Target: MEDS domain-containing protein, from Gammaproteobacteria.

Target sequence: MSHIFLLICFIYNNNDERREIIIQFLTAAFQHNETVVFFAHHWDKDQLRNKLSSKGIGVSAAEDSGQLSISDVAAVYYPEGSFTAEEMWQRLRISYDKSIEDGYKGWRGTGEMSWALNDIPGNDQLIRYENGLNNEILKRPFTAICQYDANLFSGAMLMEVLRVHPYMID

Starting design, a 70-residue minibinder: MIKPEFFDDDDEEFREVLLEFLSSPRFKKLMKKIVSGDYDEEDIDKLREEMKRFQRFFEEFRERRRRRRQ

All structures here are computer predictions, and each outcome is a score computed at the predicted interface, not a measurement.

## Trial 1: G37F

The G37F variant is predicted to bind on par with the current lead, here the starting design, so the lead stays as it is. Position 37 is in the loop after the binder's helix 2. G37 has no side chain to offer and only grazes the target's M1 and H32. F37 lies against the target's H32 and R108. The added aromatic surface brings no predicted gain, perhaps because both neighbors are polar or charged and give it little greasy surface to cover.

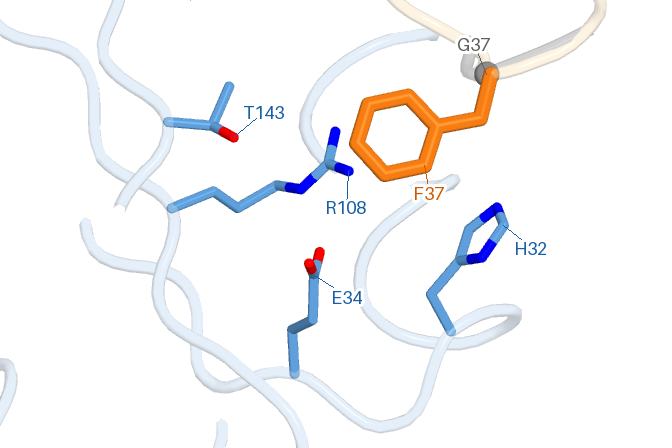
Close-up of G37F, with the old side chain in gray, the new one in orange and the target's residues, including H32 and R108, in blue. Each close-up shows one of several predicted models, with close polar atoms joined by dashes; the discussion ignores those that don't recur across predictions.

## Trial 2: L18I/L22F

Variant L18I/L22F, predicted target affinity against the current lead: far higher. Both edits are carried forward. The two positions are in the binder's helix 1. L18 packs against the target's L158 and L162; I18 keeps both and adds I11 and M159. L22 touches the target's I11, while F22 reaches L162 and Y167 instead. The likely reason is a better-filled hydrophobic surface, with an aromatic ring at 22 among greasy and aromatic neighbors. The edits came together, so their shares are unknown.

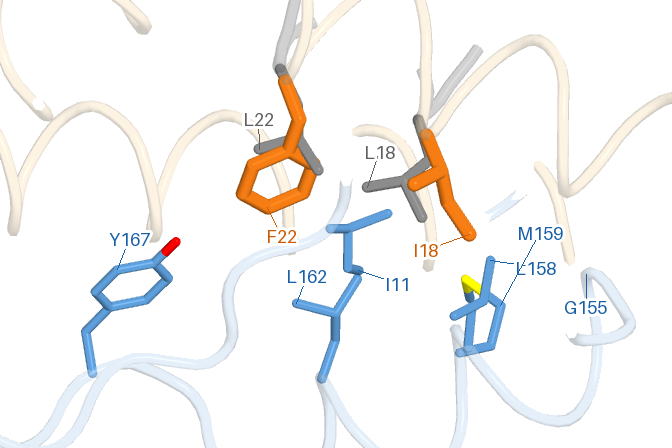
Close-up of L18I and L22F beside the target's I11, L158, M159, L162 and Y167.

## Trial 3: R15M/R48F

Predicted affinity after R15M/R48F stands above that of the current lead, and both edits are carried forward. In helix 1, the side chain of R15 hydrogen-bonds to the backbone of the target's A150 and F153. M15 gives that up and packs on A150, S154, G155 and L158. In helix 3, the R48 side chain hydrogen-bonds to the backbone of the target's I169, while F48 packs on M168. Trading two charged side chains for uncharged, greasy ones probably suits these largely nonpolar surroundings, though the trial can't say which edit matters more.

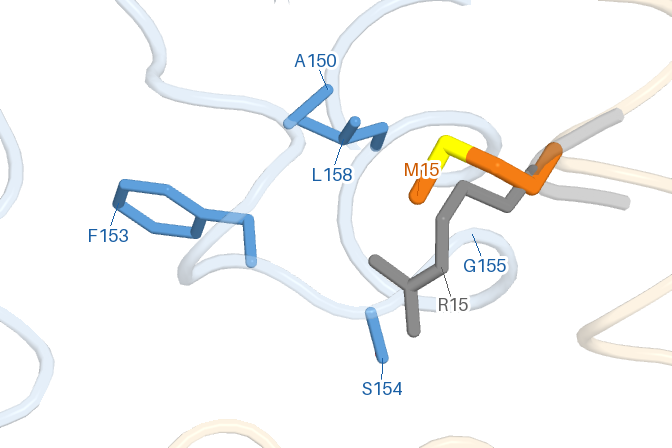
Close-up of R15M beside the target's A150, F153, S154, G155 and L158.

## Trial 4: F27Y/F58L

The F27Y/F58L variant binds the target about equally well, probably, and the lead is unchanged. In helix 2, F27 packs on the target's F10; Y27 makes only light contact with I8, C9 and F10. In helix 3, F58 lies on the target's R163, whereas L58 packs on M159 and L162. Elsewhere, the binder's Q55 gains a hydrogen bond to the backbone of L162, and S23 loses one to N13. These gains and losses may roughly cancel.

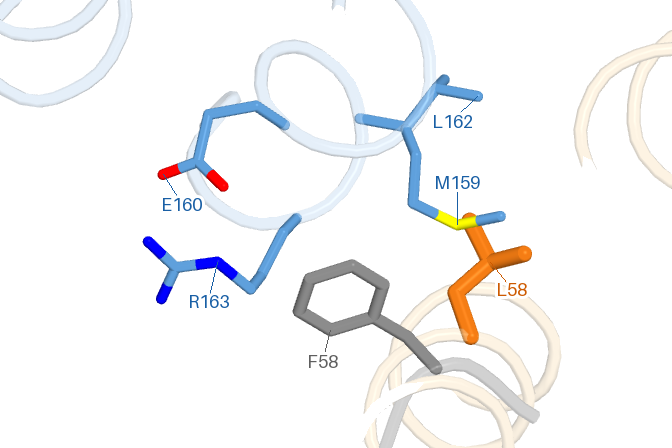
Close-up of F58L beside the target's M159, E160, L162 and R163.

## Trial 5: L19I/M51Y

The L19I/M51Y variant is predicted to show weaker binding than the current lead, which stays. I19, in helix 1, keeps L19's contact with the target's N13. In helix 3, M51 packs on the target's Y167; Y51 leaves it for L162 and P166, and its side chain hydrogen-bonds to the backbone of C9. Other contacts go, among them the hydrogen bond from the binder's S23 to N13. One new polar bond may not repay those losses, but the two edits aren't separated.

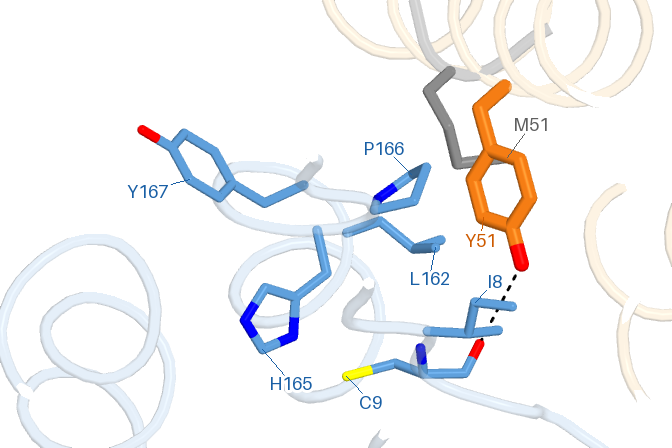
Close-up of M51Y beside the target's C9, L162, P166 and Y167.

## Trial 6: I18D/L19D

Variant I18D/L19D, predicted target affinity against the current lead: far lower. The lead keeps I18 and L19, neighbors in helix 1. I18 packs on the target's I11, L158, M159 and L162, and L19 on N13. With aspartate at both positions, the prediction no longer places the binder reliably, so there are no new contacts to read. The probable cause is negative charge set against a greasy surface, most clearly at 18, where every target neighbor is hydrophobic.

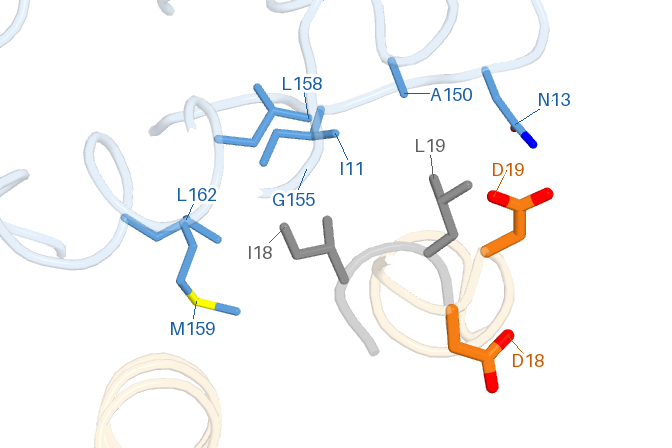
Close-up of I18D and L19D, with the variant laid onto the earlier design's pose, beside the target's I11, N13, L158, M159 and L162.

## Trial 7: F54Y/F58A

Predicted affinity after F54Y/F58A stands level with that of the current lead, which doesn't change. Both positions are in helix 3. F54 only grazes the target's M159, and Y54 has no lasting contact at all. F58 packs on the target's R163; the much smaller A58 still sits against R163 and also M159. Three binder residues, P4, F6 and F14, lose the target's A156, while L19, K32 and V35 gain contacts. Neither ring seems to do much here, which would explain the small effect.

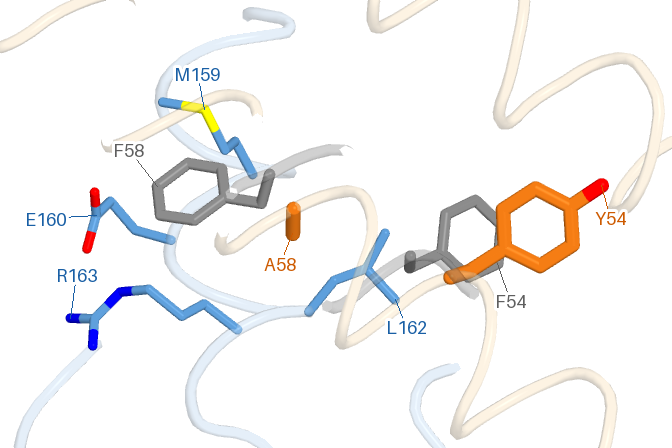
Close-up of F58A and F54Y beside the target's M159, E160, L162 and R163.

## Trial 8: I2V/V35Y

The I2V/V35Y variant binds the target far worse, probably, so the lead keeps both original residues. I2, in the binder's opening loop, packs on the target's L126 and M157. V35, in helix 2, packs on Q24 and F25, and its backbone hydrogen-bonds to R108. The variant has no trustworthy predicted placement, so its contacts can't be compared. I2V is a small change between greasy residues, which makes the bulkier, polar-tipped Y35 the likelier culprit, but this trial can't prove it.

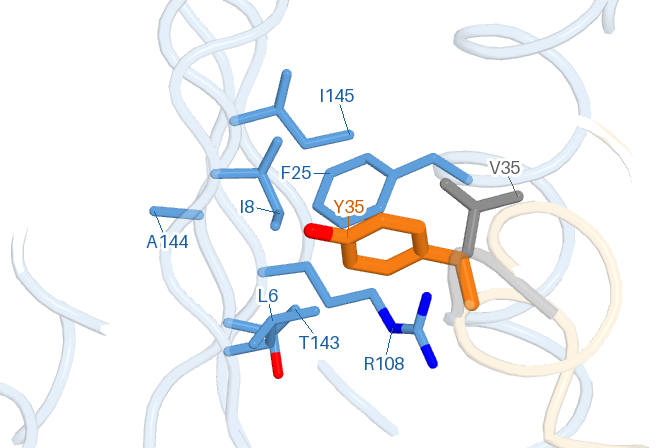
Close-up of V35Y beside the target's I8, F25, R108 and I145.

## Trial 9: F14L

The F14L variant is predicted to show stronger binding than the current lead, and the edit is carried forward. Position 14 is in helix 1. F14 packs on the target's G155, A156 and M159, and L14 packs on the same three. The local contacts therefore don't explain the gain. Elsewhere, the binder's L19 picks up the target's A150, I44 picks up I169, and the Q55 side chain hydrogen-bonds to the backbone of L162; I18 and F57 each lose M159. As a single edit, F14L takes the whole credit.

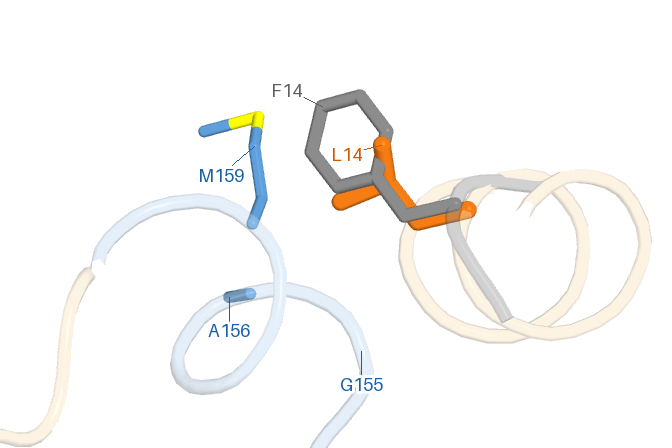
Close-up of F14L beside the target's G155, A156 and M159.

## Trial 10: F22W/V35Y

Variant F22W/V35Y, predicted target affinity against the current lead: far lower. The lead stays. In helix 1, W22 keeps F22's contacts with the target's I11 and L162, and its side chain adds a hydrogen bond to the backbone of C9. In helix 2, Y35 keeps the backbone hydrogen bond to R108 and packs on I8, I21, F25 and I145, where V35 packs on Q24 and F25. On paper, both sites gain. The binder's F27 and M31 do lose the target's F10, but the contacts don't account for so large a drop.

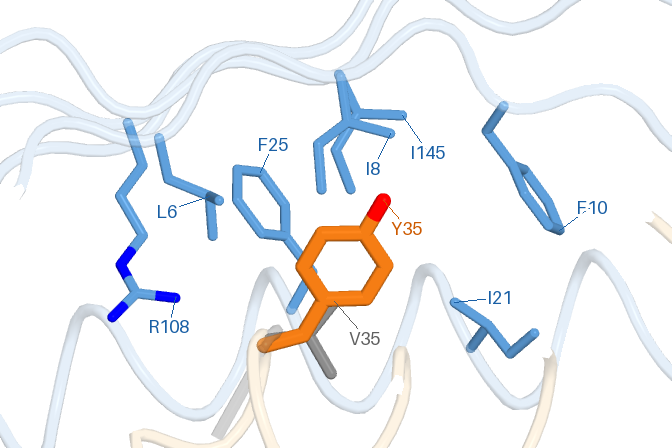
Close-up of V35Y beside the target's I8, I21, F25, R108 and I145.

## Trial 11: F22L/S23T

Predicted affinity after F22L/S23T stands far below that of the current lead, which is kept. These neighbors are in helix 1. F22 packs on the target's I11 and L162; L22 holds only I11. S23 hydrogen-bonds to the target's N13, while T23 just brushes it. The binder's L19, F27 and K28 also lose contacts, with A150, F10 and E17. Less hydrophobic cover at 22 and a lost polar bond at 23 both fit the result, and the trial doesn't divide the blame.

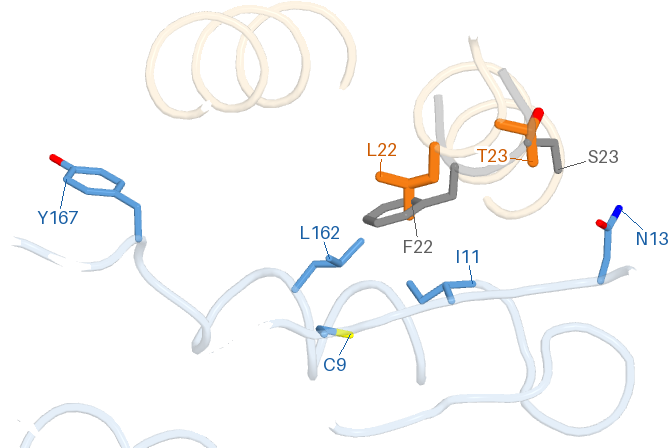
Close-up of F22L and S23T beside the target's I11, N13 and L162.

## Trial 12: K32M/I34A

The K32M/I34A variant binds the target worse, probably, and the lead stands. Both positions are in helix 2. K32 forms a salt bridge with the target's E20; M32 can't, and packs on I21 and Q24. I34 packs on the target's L6 and I8, while the smaller A34 only grazes L6. Losing a charge pair and some greasy contact together would plausibly lower the predicted affinity, in unknown proportions.

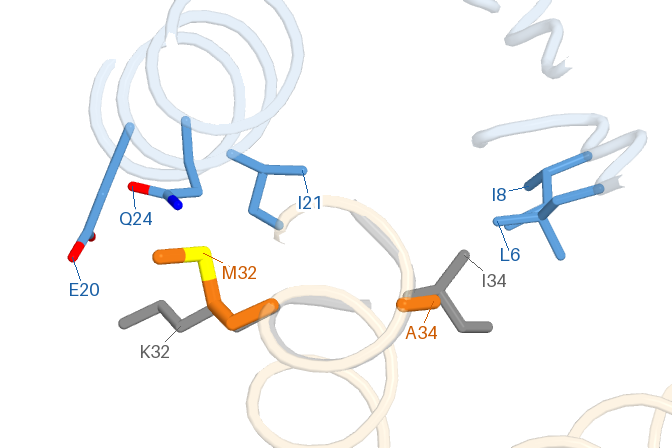
Close-up of K32M and I34A beside the target's L6, I8, E20, I21 and Q24.

## Trial 13: D11I/F48L

The D11I/F48L variant is predicted to show weaker binding than the current lead, which is unchanged. In helix 1, the D11 side chain hydrogen-bonds to the backbone of the target's G155 and A156; I11 can't, and touches them only lightly. In helix 3, F48 packs on the target's Y167, M168 and I169, while L48 scarcely meets Y167. The likely reason is a lost polar anchor, a lost aromatic contact, or both.

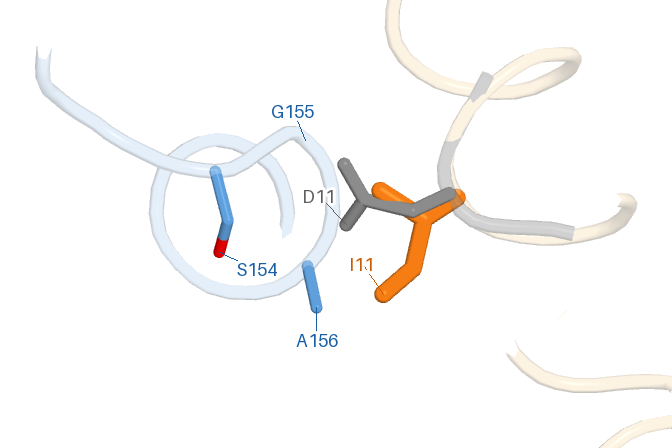
Close-up of D11I beside the target's S154, G155 and A156.

## Trial 14: M15I

Variant M15I, predicted target affinity against the current lead: lower. The lead keeps M15. In helix 1, M15 packs on the target's A150, S154 and L158, whereas I15 packs on G155 alone. Isoleucine is just as greasy but shorter, which may be why it covers less. The salt bridge between the binder's K32 and the target's E20 also disappears. This is a single edit, so the drop belongs to it.

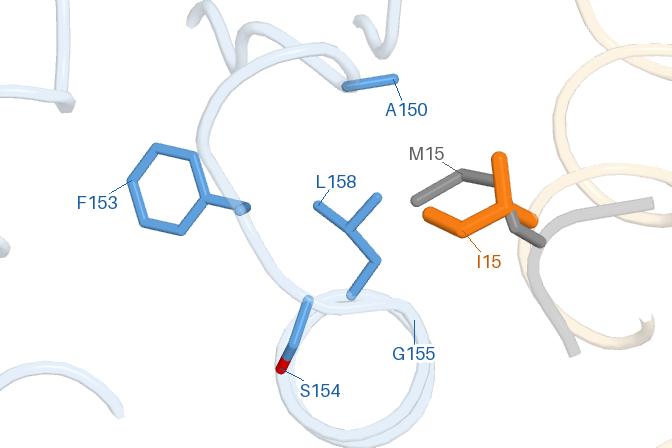
Close-up of M15I beside the target's A150, S154, G155 and L158.

## Trial 15: I34E/Y39M

Predicted affinity after I34E/Y39M stands far below that of the current lead, which remains. In helix 2, I34 packs on the target's L6 and I8; E34 sits on F5, and its side chain hydrogen-bonds to the backbone of L6. In the following loop, Y39 packs on L6, while M39 has no lasting contact. The whole predicted pose shifts as well. A charge placed among hydrophobic residues is a plausible cause, though Y39M may contribute.

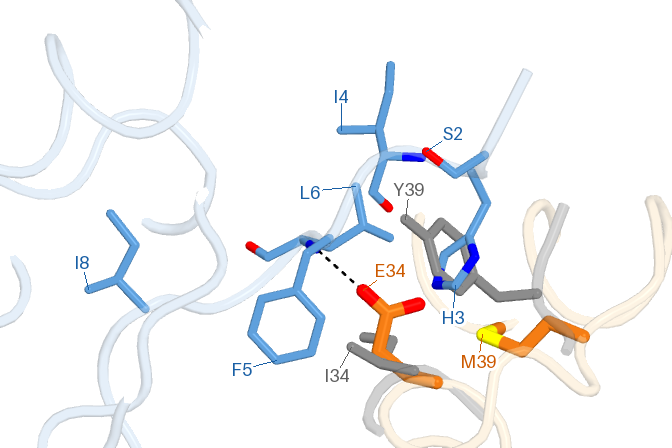
Close-up of I34E and Y39M beside the target's F5, L6 and I8.

## Trial 16: I2F/L14E

The I2F/L14E variant binds the target worse, probably, so the lead holds. At position 2, in the opening loop, neither I2 nor F2 keeps a steady contact. In helix 1, L14 packs on the target's G155, A156 and M159, while E14 only skims the first two. The pose also shifts, and the binder's I18 loses L158 and L162. A charged side chain in place of a greasy one at 14 is the likelier cause, but the trial doesn't isolate it.

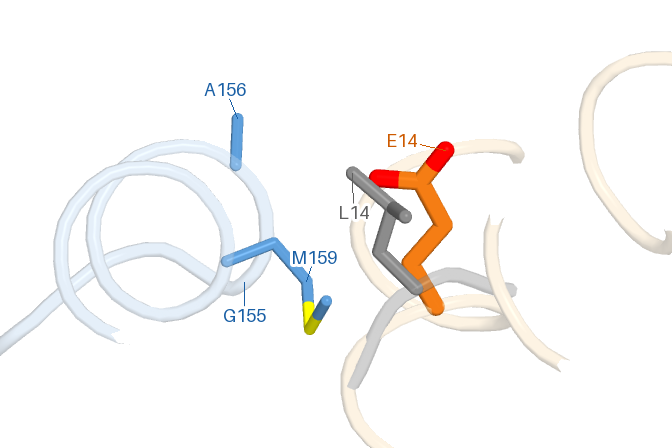
Close-up of L14E beside the target's G155, A156 and M159.

## Trial 17: M15Y

The M15Y variant is predicted to show far weaker binding than the current lead, which keeps M15. In helix 1, Y15 still packs on the target's A150 and gains hydrogen bonds to the backbone of A150 and to N151. It loses M15's contacts with S154 and L158. Elsewhere, the binder's F27 and I34 lose F10 and I8, and Q55 loses its hydrogen bond to L162. The new polar bonds evidently don't make up for the lost packing in this prediction.

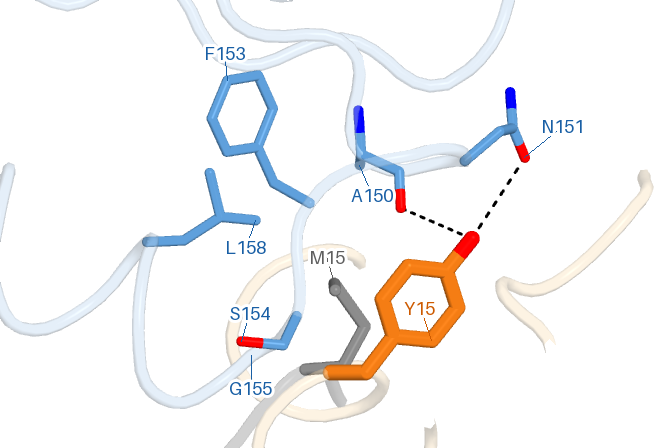
Close-up of M15Y beside the target's A150, N151, S154 and L158.

## Final design

The overall best is the lead from trial 9, which carries L18I/L22F, R15M/R48F and F14L. It is predicted to bind far better than the starting design, with a confidently modelled interface.

Final sequence: MIKPEFFDDDDEELMEVILEFFSSPRFKKLMKKIVSGDYDEEDIDKLFEEMKRFQRFFEEFRERRRRRRQ

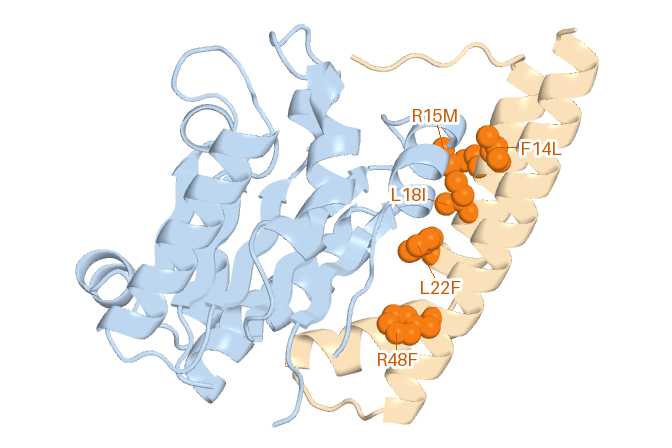
The whole final complex, with the target in pale blue, the binder in pale orange and the side chains that differ from the start as orange spheres.

## What this target wants from a binder

The predictions favor a greasy helix 1 against the target's I11 and its 150s to early 160s. Leucine at 14 beats phenylalanine in a clean comparison. Methionine at 15 beats isoleucine and tyrosine, also cleanly, so hydrogen bonds there are no substitute for packing. Isoleucine at 18 and phenylalanine at 22 arrived together. Later swaps at 22, to leucine or tryptophan, fell far short, but always with a second edit.

A few polar contacts look worth keeping: D11 to the backbone of the target's G155 and A156, S23 to N13, and K32 to E20. Each was lost only in paired edits or alongside other changes, so their individual worth is uncertain; the S23 bond even vanished in trial 4 at no overall predicted cost. K28, which pairs with the target's E17, was never edited.

In helix 2, a medium-sized greasy residue is favored at 34, facing the target's L6 and I8. Valine looks best kept at 35, since tyrosine there went with a large drop beside two different partners. In helix 3, phenylalanine at 48 suits the target's Y167 to I169 better than arginine or leucine appeared to, again in paired edits. Positions 37, 54 and 58 look forgiving, and so does 27, at least toward tyrosine.

What to avoid is mainly charge on the greasy faces: acidic residues at 14, at 18 and 19 together, and at 34 all went with predicted losses. Counting contacts is also a poor guide, since trial 10 gained several at its edited sites and still fell far behind.